Tuning a minibinder against a bacterial DUF433 protein

The starting design is an 85-residue minibinder whose three helices sit against a bacterial DUF433 domain-containing protein.

Target: MERTKVKQRHPLIVKRRDICGGRPTIAGTRIKVSQIVLEYEHLGWTPDEIVRAHPHLTLSQIHAALAYYYDHPEEINEEMRESEELVESLKGEYAKRPTAEAV

Starting binder: MAEEYTEEEAEEIAEEYADDFLEFLRRAIGNPDLEYDEEDIAEAKRIMNMLVKSGVSPEEAFFRLLIYFYDMYDGGGSAFAPEEQ

Modelled complex:
Amino acid sequence: MERTKVKQRHPLIVKRRDICGGRPTIAGTRIKVSQIVLEYEHLGWTPDEIVRAHPHLTLSQIHAALAYYYDHPEEINEEMRESEELVESLKGEYAKRPTAEAV
Amino acid sequence: MAEEYTEEEAEEIAEEYADDFLEFLRRAIGNPDLEYDEEDIAEAKRIMNMLVKSGVSPEEAFFRLLIYFYDMYDGGGSAFAPEEQ
């Protein structure tokens, strides 16, 4: 069962049960890999633009998150799909909120 | 043709949506006493500004930020994260 090489793991990506429900995050932060993937793949931000939004991240950390995604695309895509379902739910709740009235 | 928000316009939109955002998030989570870390607030403003500058509509940007913080506080956001360790 020998098939993984330790020096090719993702040392900058961690799964801690007490952070974001154990989802993959950048070590030392609370930023999910799926957040970086959203910004890079769907919003089209460059790594430099991502750093402007998250100035405490290094380019190395951003690329590490992307590398994790490309090795685990099904895991991260499922997380993003769950987030989209939550967005739809929140949009429904927001549309039901009281608006300002002329009463 | 090319409709872009200036940095000042993006900041004004982010500030306007910040009030609605916090109020809605507290109701959605069911926690009227929800508190943000100052770092989280500053990061939210930066992300909102970048979203608006990138041409994302303010409504879409609002919900993208909602998910960002909803996941963070649901799974141990900065208000619960031990910075000391």

Binder helix 1 lies by the target's Tyr94 and Arg97, and helix 2 covers its Trp45 and His54. Helix 3 runs along the target's Leu86, Val87 and Leu90 and forms salt bridges with its Arg23 and Lys32. All structures and binding outcomes here are computational predictions, not assay results. Mutations are always in the binder, and the residues they touch are the target's. The best design so far is called the current lead.

1. Asp20 grazes Tyr94 and Arg97, Arg27 sits near the like-charged Arg97, Phe62 rests on Tyr94, and Arg64 on Leu43. What do p.Asp20Glu, p.Arg27Glu, p.Phe62Met and p.Arg64Gln do? Predicted affinity rises, and this becomes the current lead. Glu20 hydrogen-bonds to Tyr94, Glu27 pairs with Arg97, Met62 keeps Tyr94, and Gln64 brushes Leu38. Turning repulsion into attraction plausibly helps, though no mutation is tested alone.

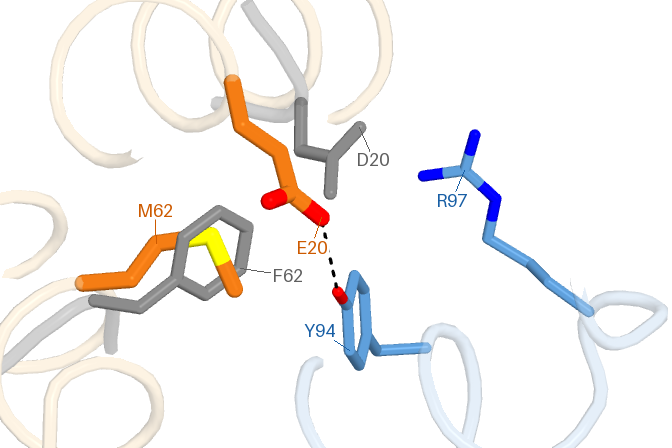
p.Asp20Glu and p.Phe62Met by target Tyr94 and Arg97, with old side chains gray, new ones orange and target residues blue. The close-ups each come from a single predicted structure, whose polar contacts are dashed; the discussion ignores those that don't recur across predictions.

2. Glu27 pairs with Arg97, Glu43 hydrogen-bonds to target His54, Tyr68 lies against Ile31, Gln35 and His54, and Asp71 bridges Arg23 and Lys32. How do p.Glu27Tyr, p.Glu43Val, p.Tyr68Leu and p.Asp71Met fare? The mutant comes out behind in the prediction. Tyr27 bonds to Glu93 and Met71 touches Cys20 and Lys32, but Val43 and Leu68 hardly reach the target. The lost salt bridges and His54 bond are likely costs.

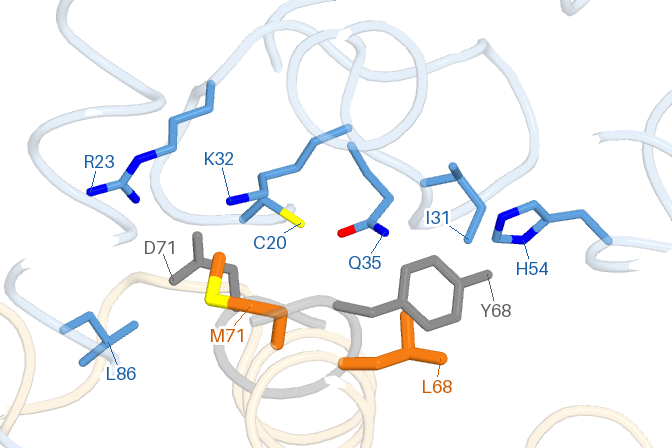
p.Asp71Met and p.Tyr68Leu near target Arg23, Ile31, Lys32 and Gln35.

3. Phe24 covers Tyr94 and Arg97, Ile67 touches Val87, and Glu27 and Glu43 hold their polar partners. What follows from p.Phe24Met, p.Glu27Met, p.Glu43Ala and p.Ile67Val? Computed binding goes down. Val67 meets Ser83, Leu86 and Val87, but Met24 keeps only Tyr94, and Met27 and Ala43 find no steady partner. The added packing seems not to repay the missing polar contacts.

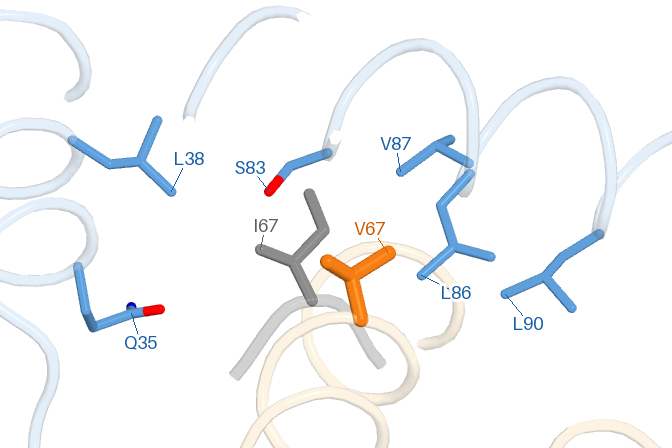
p.Ile67Val beside target Ser83, Leu86 and Val87.

4. Take p.Glu27Gln and p.Glu43Asp, at the partners of Arg97 and His54, with p.Arg46Lys, where arginine bonds to Ala53's backbone, and p.Leu51Phe, over Leu43 and Trp45. How do these compare? They are disfavored by the calculation, and the pose shifts. Phe51 keeps both neighbors and Lys46 stays on Pro55, but the salt bridge and both hydrogen bonds disappear. Exact reach and bonding groups probably matter.

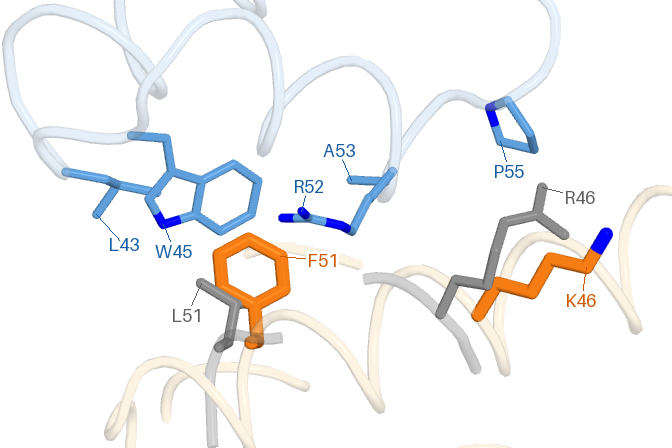
p.Leu51Phe and p.Arg46Lys near target Leu43, Trp45, Ala53 and Pro55.

5. Ser54 hydrogen-bonds to Trp45, while Gln64 skims Leu38. What happens with p.Ser54His and p.Gln64Leu? Computed binding goes up, and both are carried forward. The binder's new His54 leans on Trp45 and bonds to Glu49, while Leu64 still only skims Leu38. A ring offering both packing and a hydrogen bond may suit this patch. Binder Tyr68 also gains a bond to Glu39.

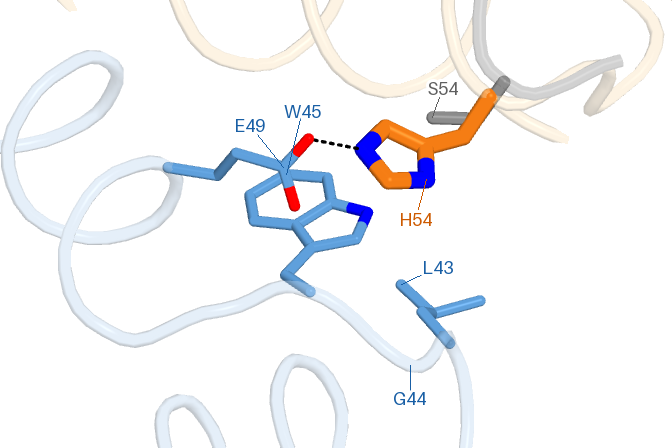
p.Ser54His beside target Trp45 and Glu49.

6. Arg46 holds Ala53 and Pro55, Met50 spans Trp45, Glu49 and Arg52, and Tyr68 bonds to Glu39. Where do p.Arg46Tyr, p.Met50Ala and p.Tyr68Phe lead? Predicted affinity falls. Tyr46 packs against Arg52 and Ala53 without the backbone bond, Ala50 reaches only Trp45, and Phe68 lacks the hydroxyl for Glu39. Any of these losses could contribute.

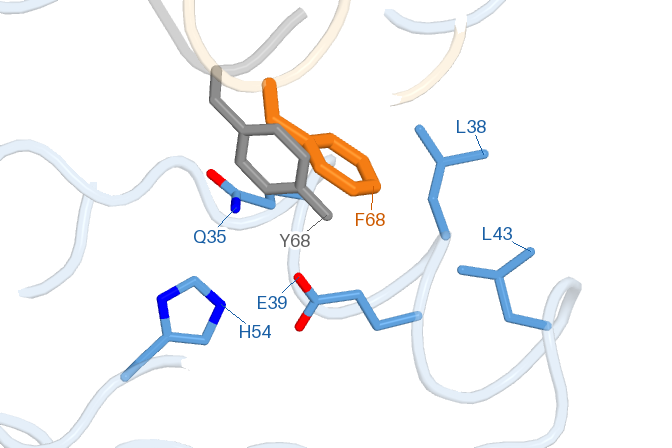
p.Tyr68Phe near target Gln35, Leu38 and Glu39.

7. Met50 lies on Trp45, Met62 on Tyr94, Tyr68 on Glu39, and Asp71 by Arg23 and Lys32. What is the effect of p.Met50Phe, p.Met62Ile, p.Tyr68Phe and p.Asp71Leu? The mutant comes out far behind in the prediction. Phe50 adds Ala53, but Ile62 scarcely meets Tyr94, and the binder's bonds to Glu39 and Glu49 go. Leu71 keeps only Cys20, probably leaving the two basic residues poorly satisfied.

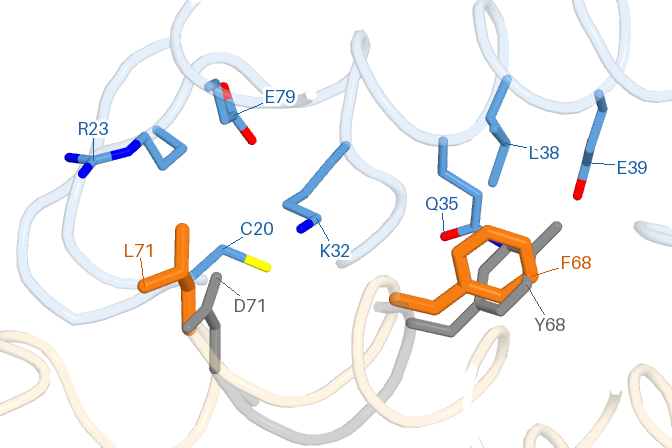
p.Tyr68Phe and p.Asp71Leu near target Arg23, Lys32, Gln35 and Glu39.

8. Glu27 reaches Arg97, and binder His54 engages Trp45 and Glu49. How does the complex respond to p.Glu27Asp and p.His54Asn? Computed binding goes down. Asp27 has no lasting contact, and Asn54 merely brushes Trp45. Both remain polar but are apparently too short for the old partners.

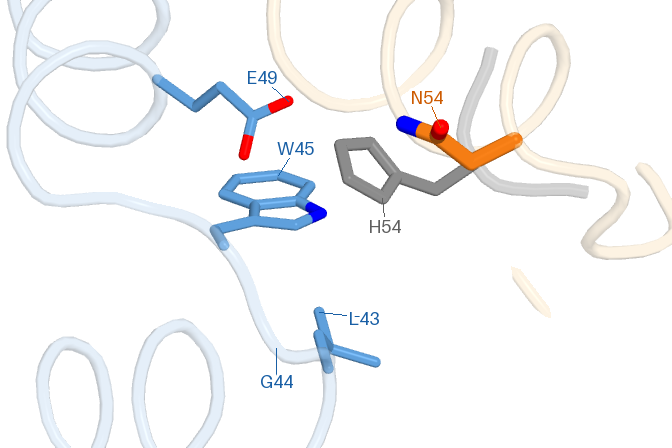
p.His54Asn beside target Trp45 and Glu49.

9. Glu20 bonds to Tyr94, Met50 spans Trp45 to Arg52, Tyr68 bonds to Glu39, and Gln85 is free. What comes of p.Glu20Thr, p.Met50Ile, p.Tyr68Leu and p.Gln85Phe? The calculation disfavors them. Thr20 and Phe85 have no steady contact, Ile50 touches Trp45 and Ala53, and Leu68 meets Gln35 and Leu38. Losing the bonds to Tyr94 and Glu39 may be responsible.

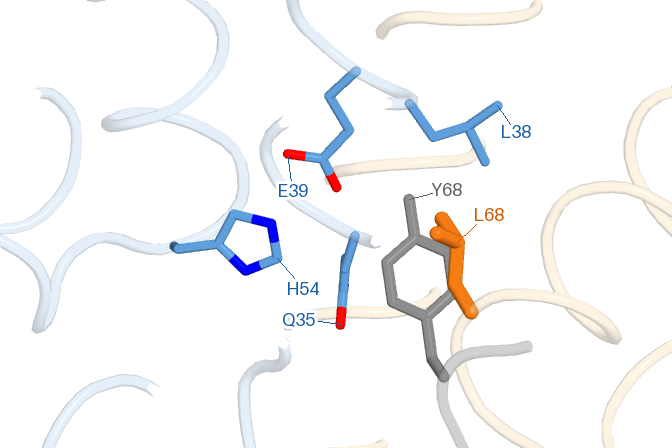
p.Tyr68Leu near target Gln35, Leu38 and Glu39.

10. Phe63 lies against Lys91 and Tyr94, and Leu66 against Leu90. What if p.Phe63Asn and p.Leu66Gln replace them? Predicted affinity falls sharply, and the model cannot place the binder with confidence. No new contacts can be read, but two amides probably suit this largely nonpolar face poorly.

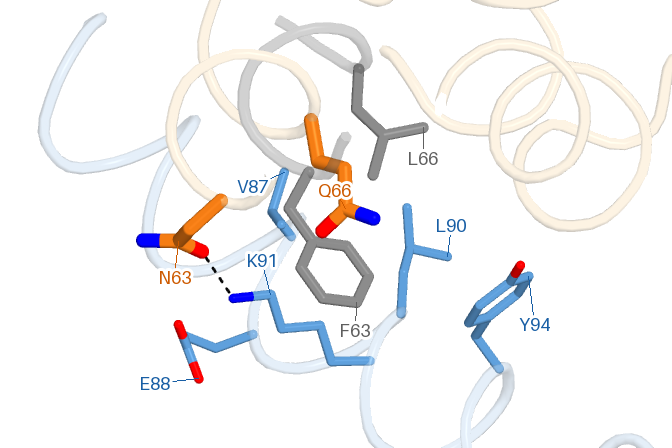
p.Phe63Asn and p.Leu66Gln with target Leu90, Lys91 and Tyr94.

11. Phe63 touches Lys91 and Tyr94, Ile67 touches Ser83 and Val87, and Tyr68 bonds to Glu39. How do p.Phe63Trp, p.Ile67Trp and p.Tyr68Trp perform? They come out behind in the prediction. Trp63 and Trp67 spread more widely, the latter reaching Ser34 and Met80, while Trp68 keeps only Gln35. Crowding is possible, as is a cost from losing position 67's backbone bond to Lys32.

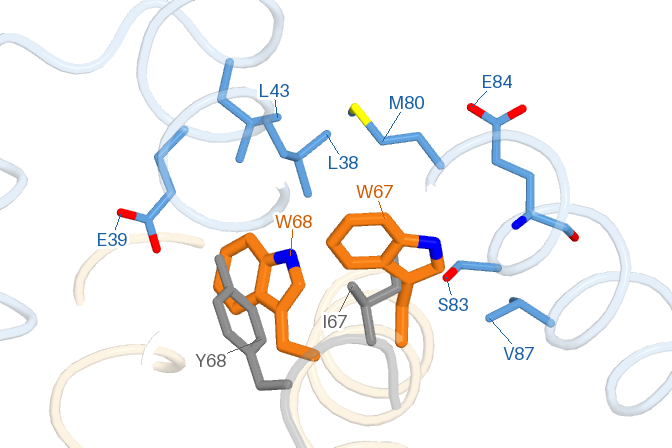
p.Ile67Trp and p.Tyr68Trp near target Leu38, Met80, Ser83 and Val87.

12. Tyr68 contacts Gln35, Glu39 and target His54, and Asp71 pairs with Arg23 and Lys32. What do p.Tyr68His and p.Asp71Ser bring? Computed binding is about level, so the current lead stays. His68 rests on Gln35, and Ser71 hydrogen-bonds to Lys32. A small polar group may stand in for the charge, and the Glu39 bond looks dispensable.

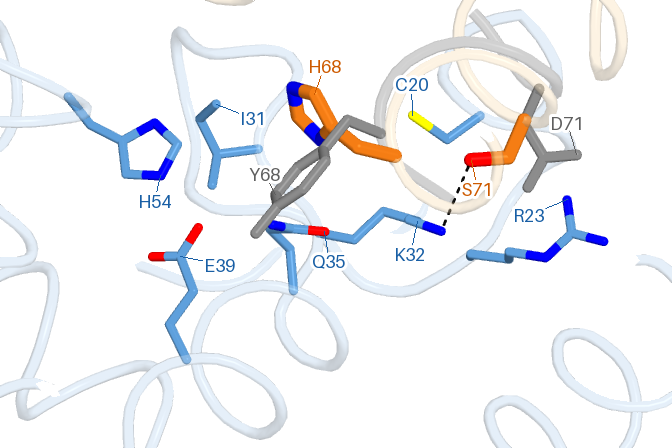
p.Asp71Ser and p.Tyr68His near target Arg23, Lys32 and Gln35.

13. Leu51 sits on Trp45, Met62 on Tyr94, and Tyr68 by Gln35 and Glu39. Where do p.Leu51Met, p.Met62Phe and p.Tyr68Gln land? Predicted affinity is essentially unchanged, and none is kept. Met51 adds Leu43, Phe62 retains Tyr94, and Gln68 bonds to Arg30's backbone. These gains may offset the lost bonds to Glu39 and Lys32.

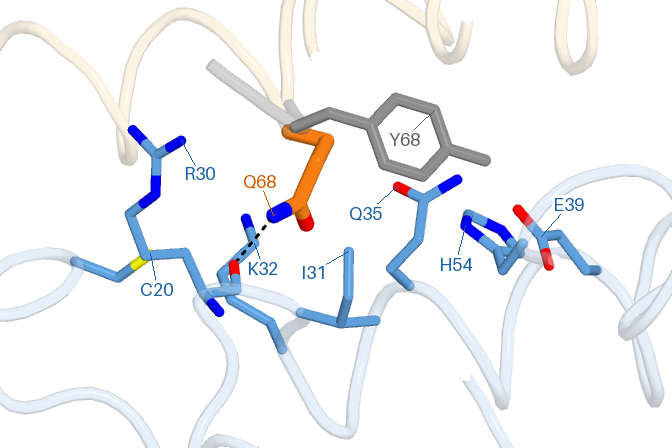
p.Tyr68Gln near target Arg30, Lys32 and Gln35.

14. Ile47 rests on target His54, Leu51 on Trp45, and Tyr68 on Gln35, Glu39 and His54. What about p.Ile47Met, p.Leu51Asn and p.Tyr68His? The calculation favors this mutant, which becomes the current lead. Met47 keeps His54, Asn51 lightly touches Leu43 and Trp45, and His68 meets Ile31 and Gln35. Binder Leu64 picks up Leu43, but the contacts do not clearly explain the gain.

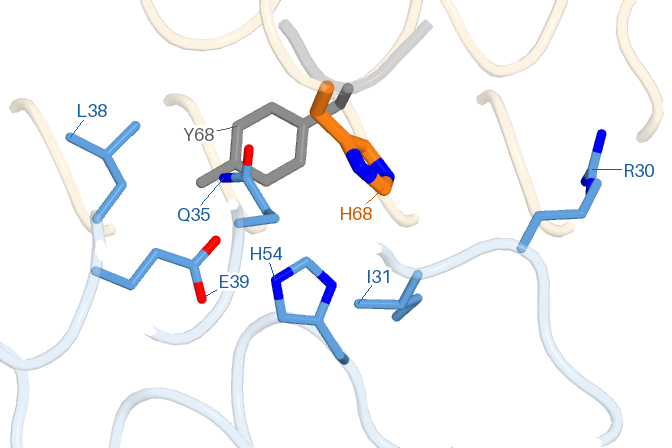
p.Tyr68His near target Ile31 and Gln35.

15. Glu43 bonds to target His54, Arg46 bonds to Ala53, His68 touches Ile31 and Gln35, and Tyr70 covers Leu86 and Leu90. How do p.Glu43Phe, p.Arg46Val, p.His68Asn and p.Tyr70His turn out? Computed binding goes down steeply. Phe43 and Val46 keep some packing but neither hydrogen bond, Asn68 loses Ile31, and His70 loses Leu90. The missing helix 2 bonds are plausible causes.

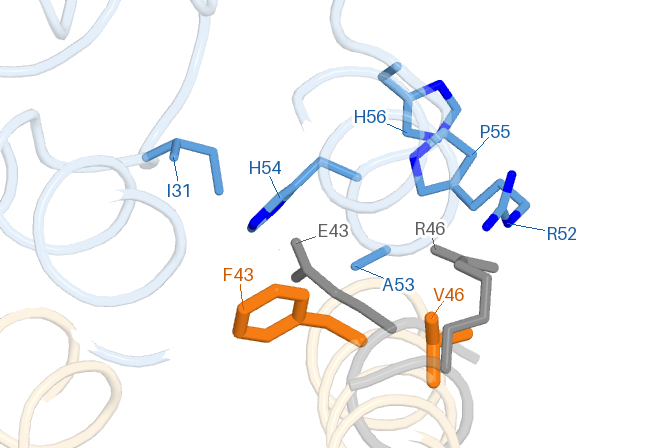
p.Glu43Phe and p.Arg46Val near target Ala53, His54 and Pro55.

16. Arg46 holds Ala53 and Pro55, Leu66 and Tyr70 share Leu90, and Gln85 is free. What results from p.Arg46Tyr, p.Leu66Tyr, p.Tyr70Glu and p.Gln85Asp? The mutant is strongly disfavored by the calculation. Tyr46 again lacks the backbone bond, Tyr66 stays on Leu90, Glu70 just grazes Leu86, and Asp85 remains free. A charge facing the leucines is probably part of the cost.

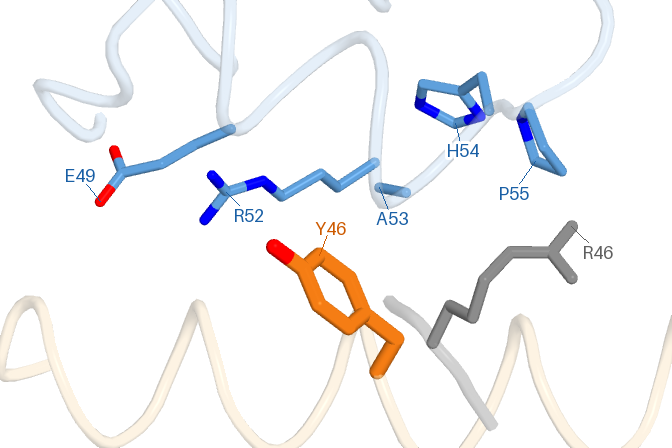
p.Arg46Tyr near target Arg52, Ala53 and Pro55.

17. Glu15 and Phe21 have no steady target contact, Leu66 touches Leu90, and Ile67 meets Leu38, Ser83, Val87 and Lys32. What do p.Glu15Arg, p.Phe21Met, p.Leu66Gly and p.Ile67Ala produce? The mutant comes out ahead in the prediction and becomes the current lead. Arg15 and Met21 stay off the target, Gly66 hardly touches Leu90, and Ala67 rests on Leu86. Binder Glu20 gains a salt bridge to Arg97. Smaller side chains may let the helices settle differently, though no single mutation can be credited.

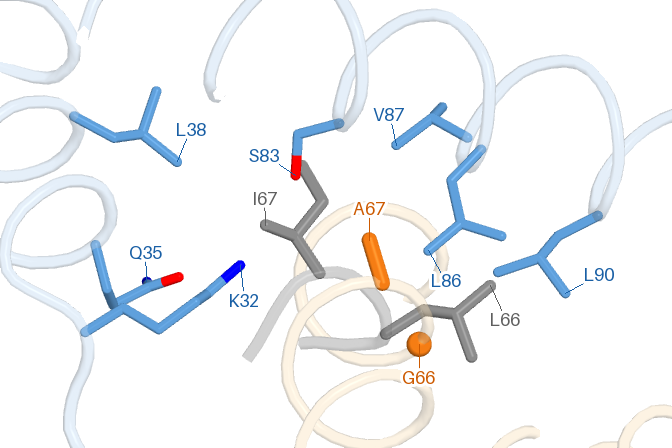
p.Ile67Ala and p.Leu66Gly near target Leu86, Val87 and Leu90.

18. Met72 lies on Arg30, and Ser78 is in a loop without a steady partner. How do p.Met72Ile and p.Ser78Ala affect things? Predicted affinity holds about steady, and the current lead remains. Ile72 keeps Arg30 and Ala78 stays free. Elsewhere, salt bridges to Arg97 and Lys91 appear while one to Arg30 goes, perhaps balancing out.

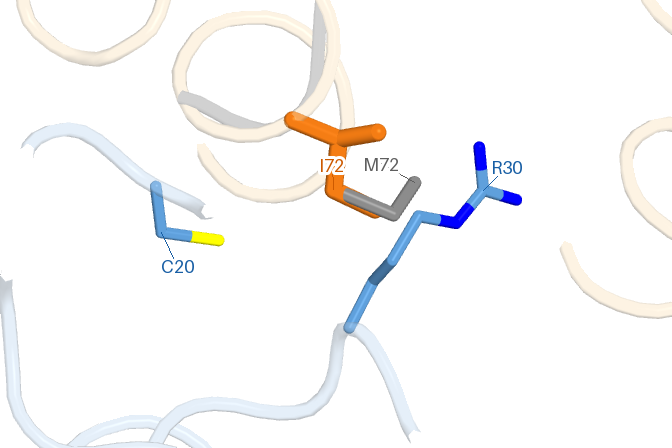
p.Met72Ile near target Cys20 and Arg30.

19. Leu22, Glu59 and Glu84 have no steady hold on the target. What happens with p.Leu22Phe, p.Glu59Leu and p.Glu84Ala? Predicted affinity falls. Only Leu59 finds a partner, Tyr94, while binder Glu20 loses its bond and packing there. The leucine may compete for that ring.

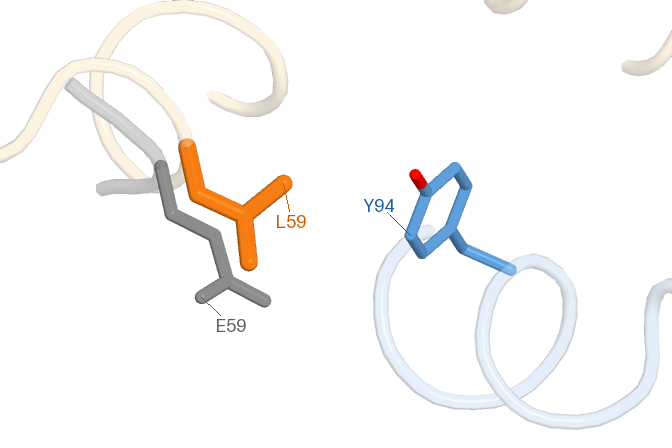
p.Glu59Leu beside target Tyr94.

The best design is mutant 17, which carries forward the mutations of mutants 1, 5 and 14. Its predicted binding is far better than the start's, and its modelled interface is confident.

Final binder: MAEEYTEEEAEEIAREYADEMLEFLREAIGNPDLEYDEEDIAEAKRMMNMNVKHGVSPEEAMFLLGAHFYDMYDGGGSAFAPEEQ

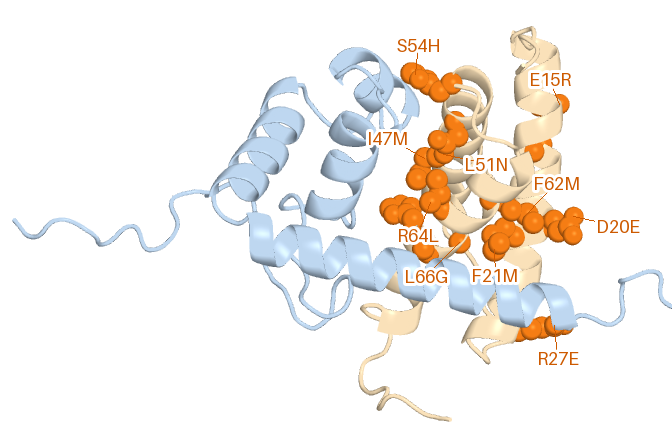
The final complex, with the target pale blue, the binder pale orange and side chains that differ from the start as orange spheres.

What does this target want? With mutations always tested in groups, these preferences are inferences. On helix 1, the predictions favor a long acid near target Arg97. Glu20 fills that role in the final design and also bonds to Tyr94, although every mutant replacing Glu27 also fared worse. Binder Phe24 and Phe63 cover target Leu90 and Tyr94, with Met62 alongside and Tyr70 on Leu86.

On helix 2, they favor Glu43 bonding to target His54, Arg46 bonding to Ala53's backbone, methionines at 47 and 50 over Trp45, and histidine at 54 reaching Trp45 and Glu49. On helix 3, they favor small residues at 66 and 67, histidine at 68 (tyrosine or glutamine also serves), and aspartate or possibly serine at 71 beside target Lys32. Binder Asp37 and Asp40 pair with target Arg30.

The predictions argue against shortening helix 2's bonding side chains, putting nonpolar residues at 68 or 71, introducing amides at 63 and 66 together or an acid at 70, and adding bulk merely to touch more of the target.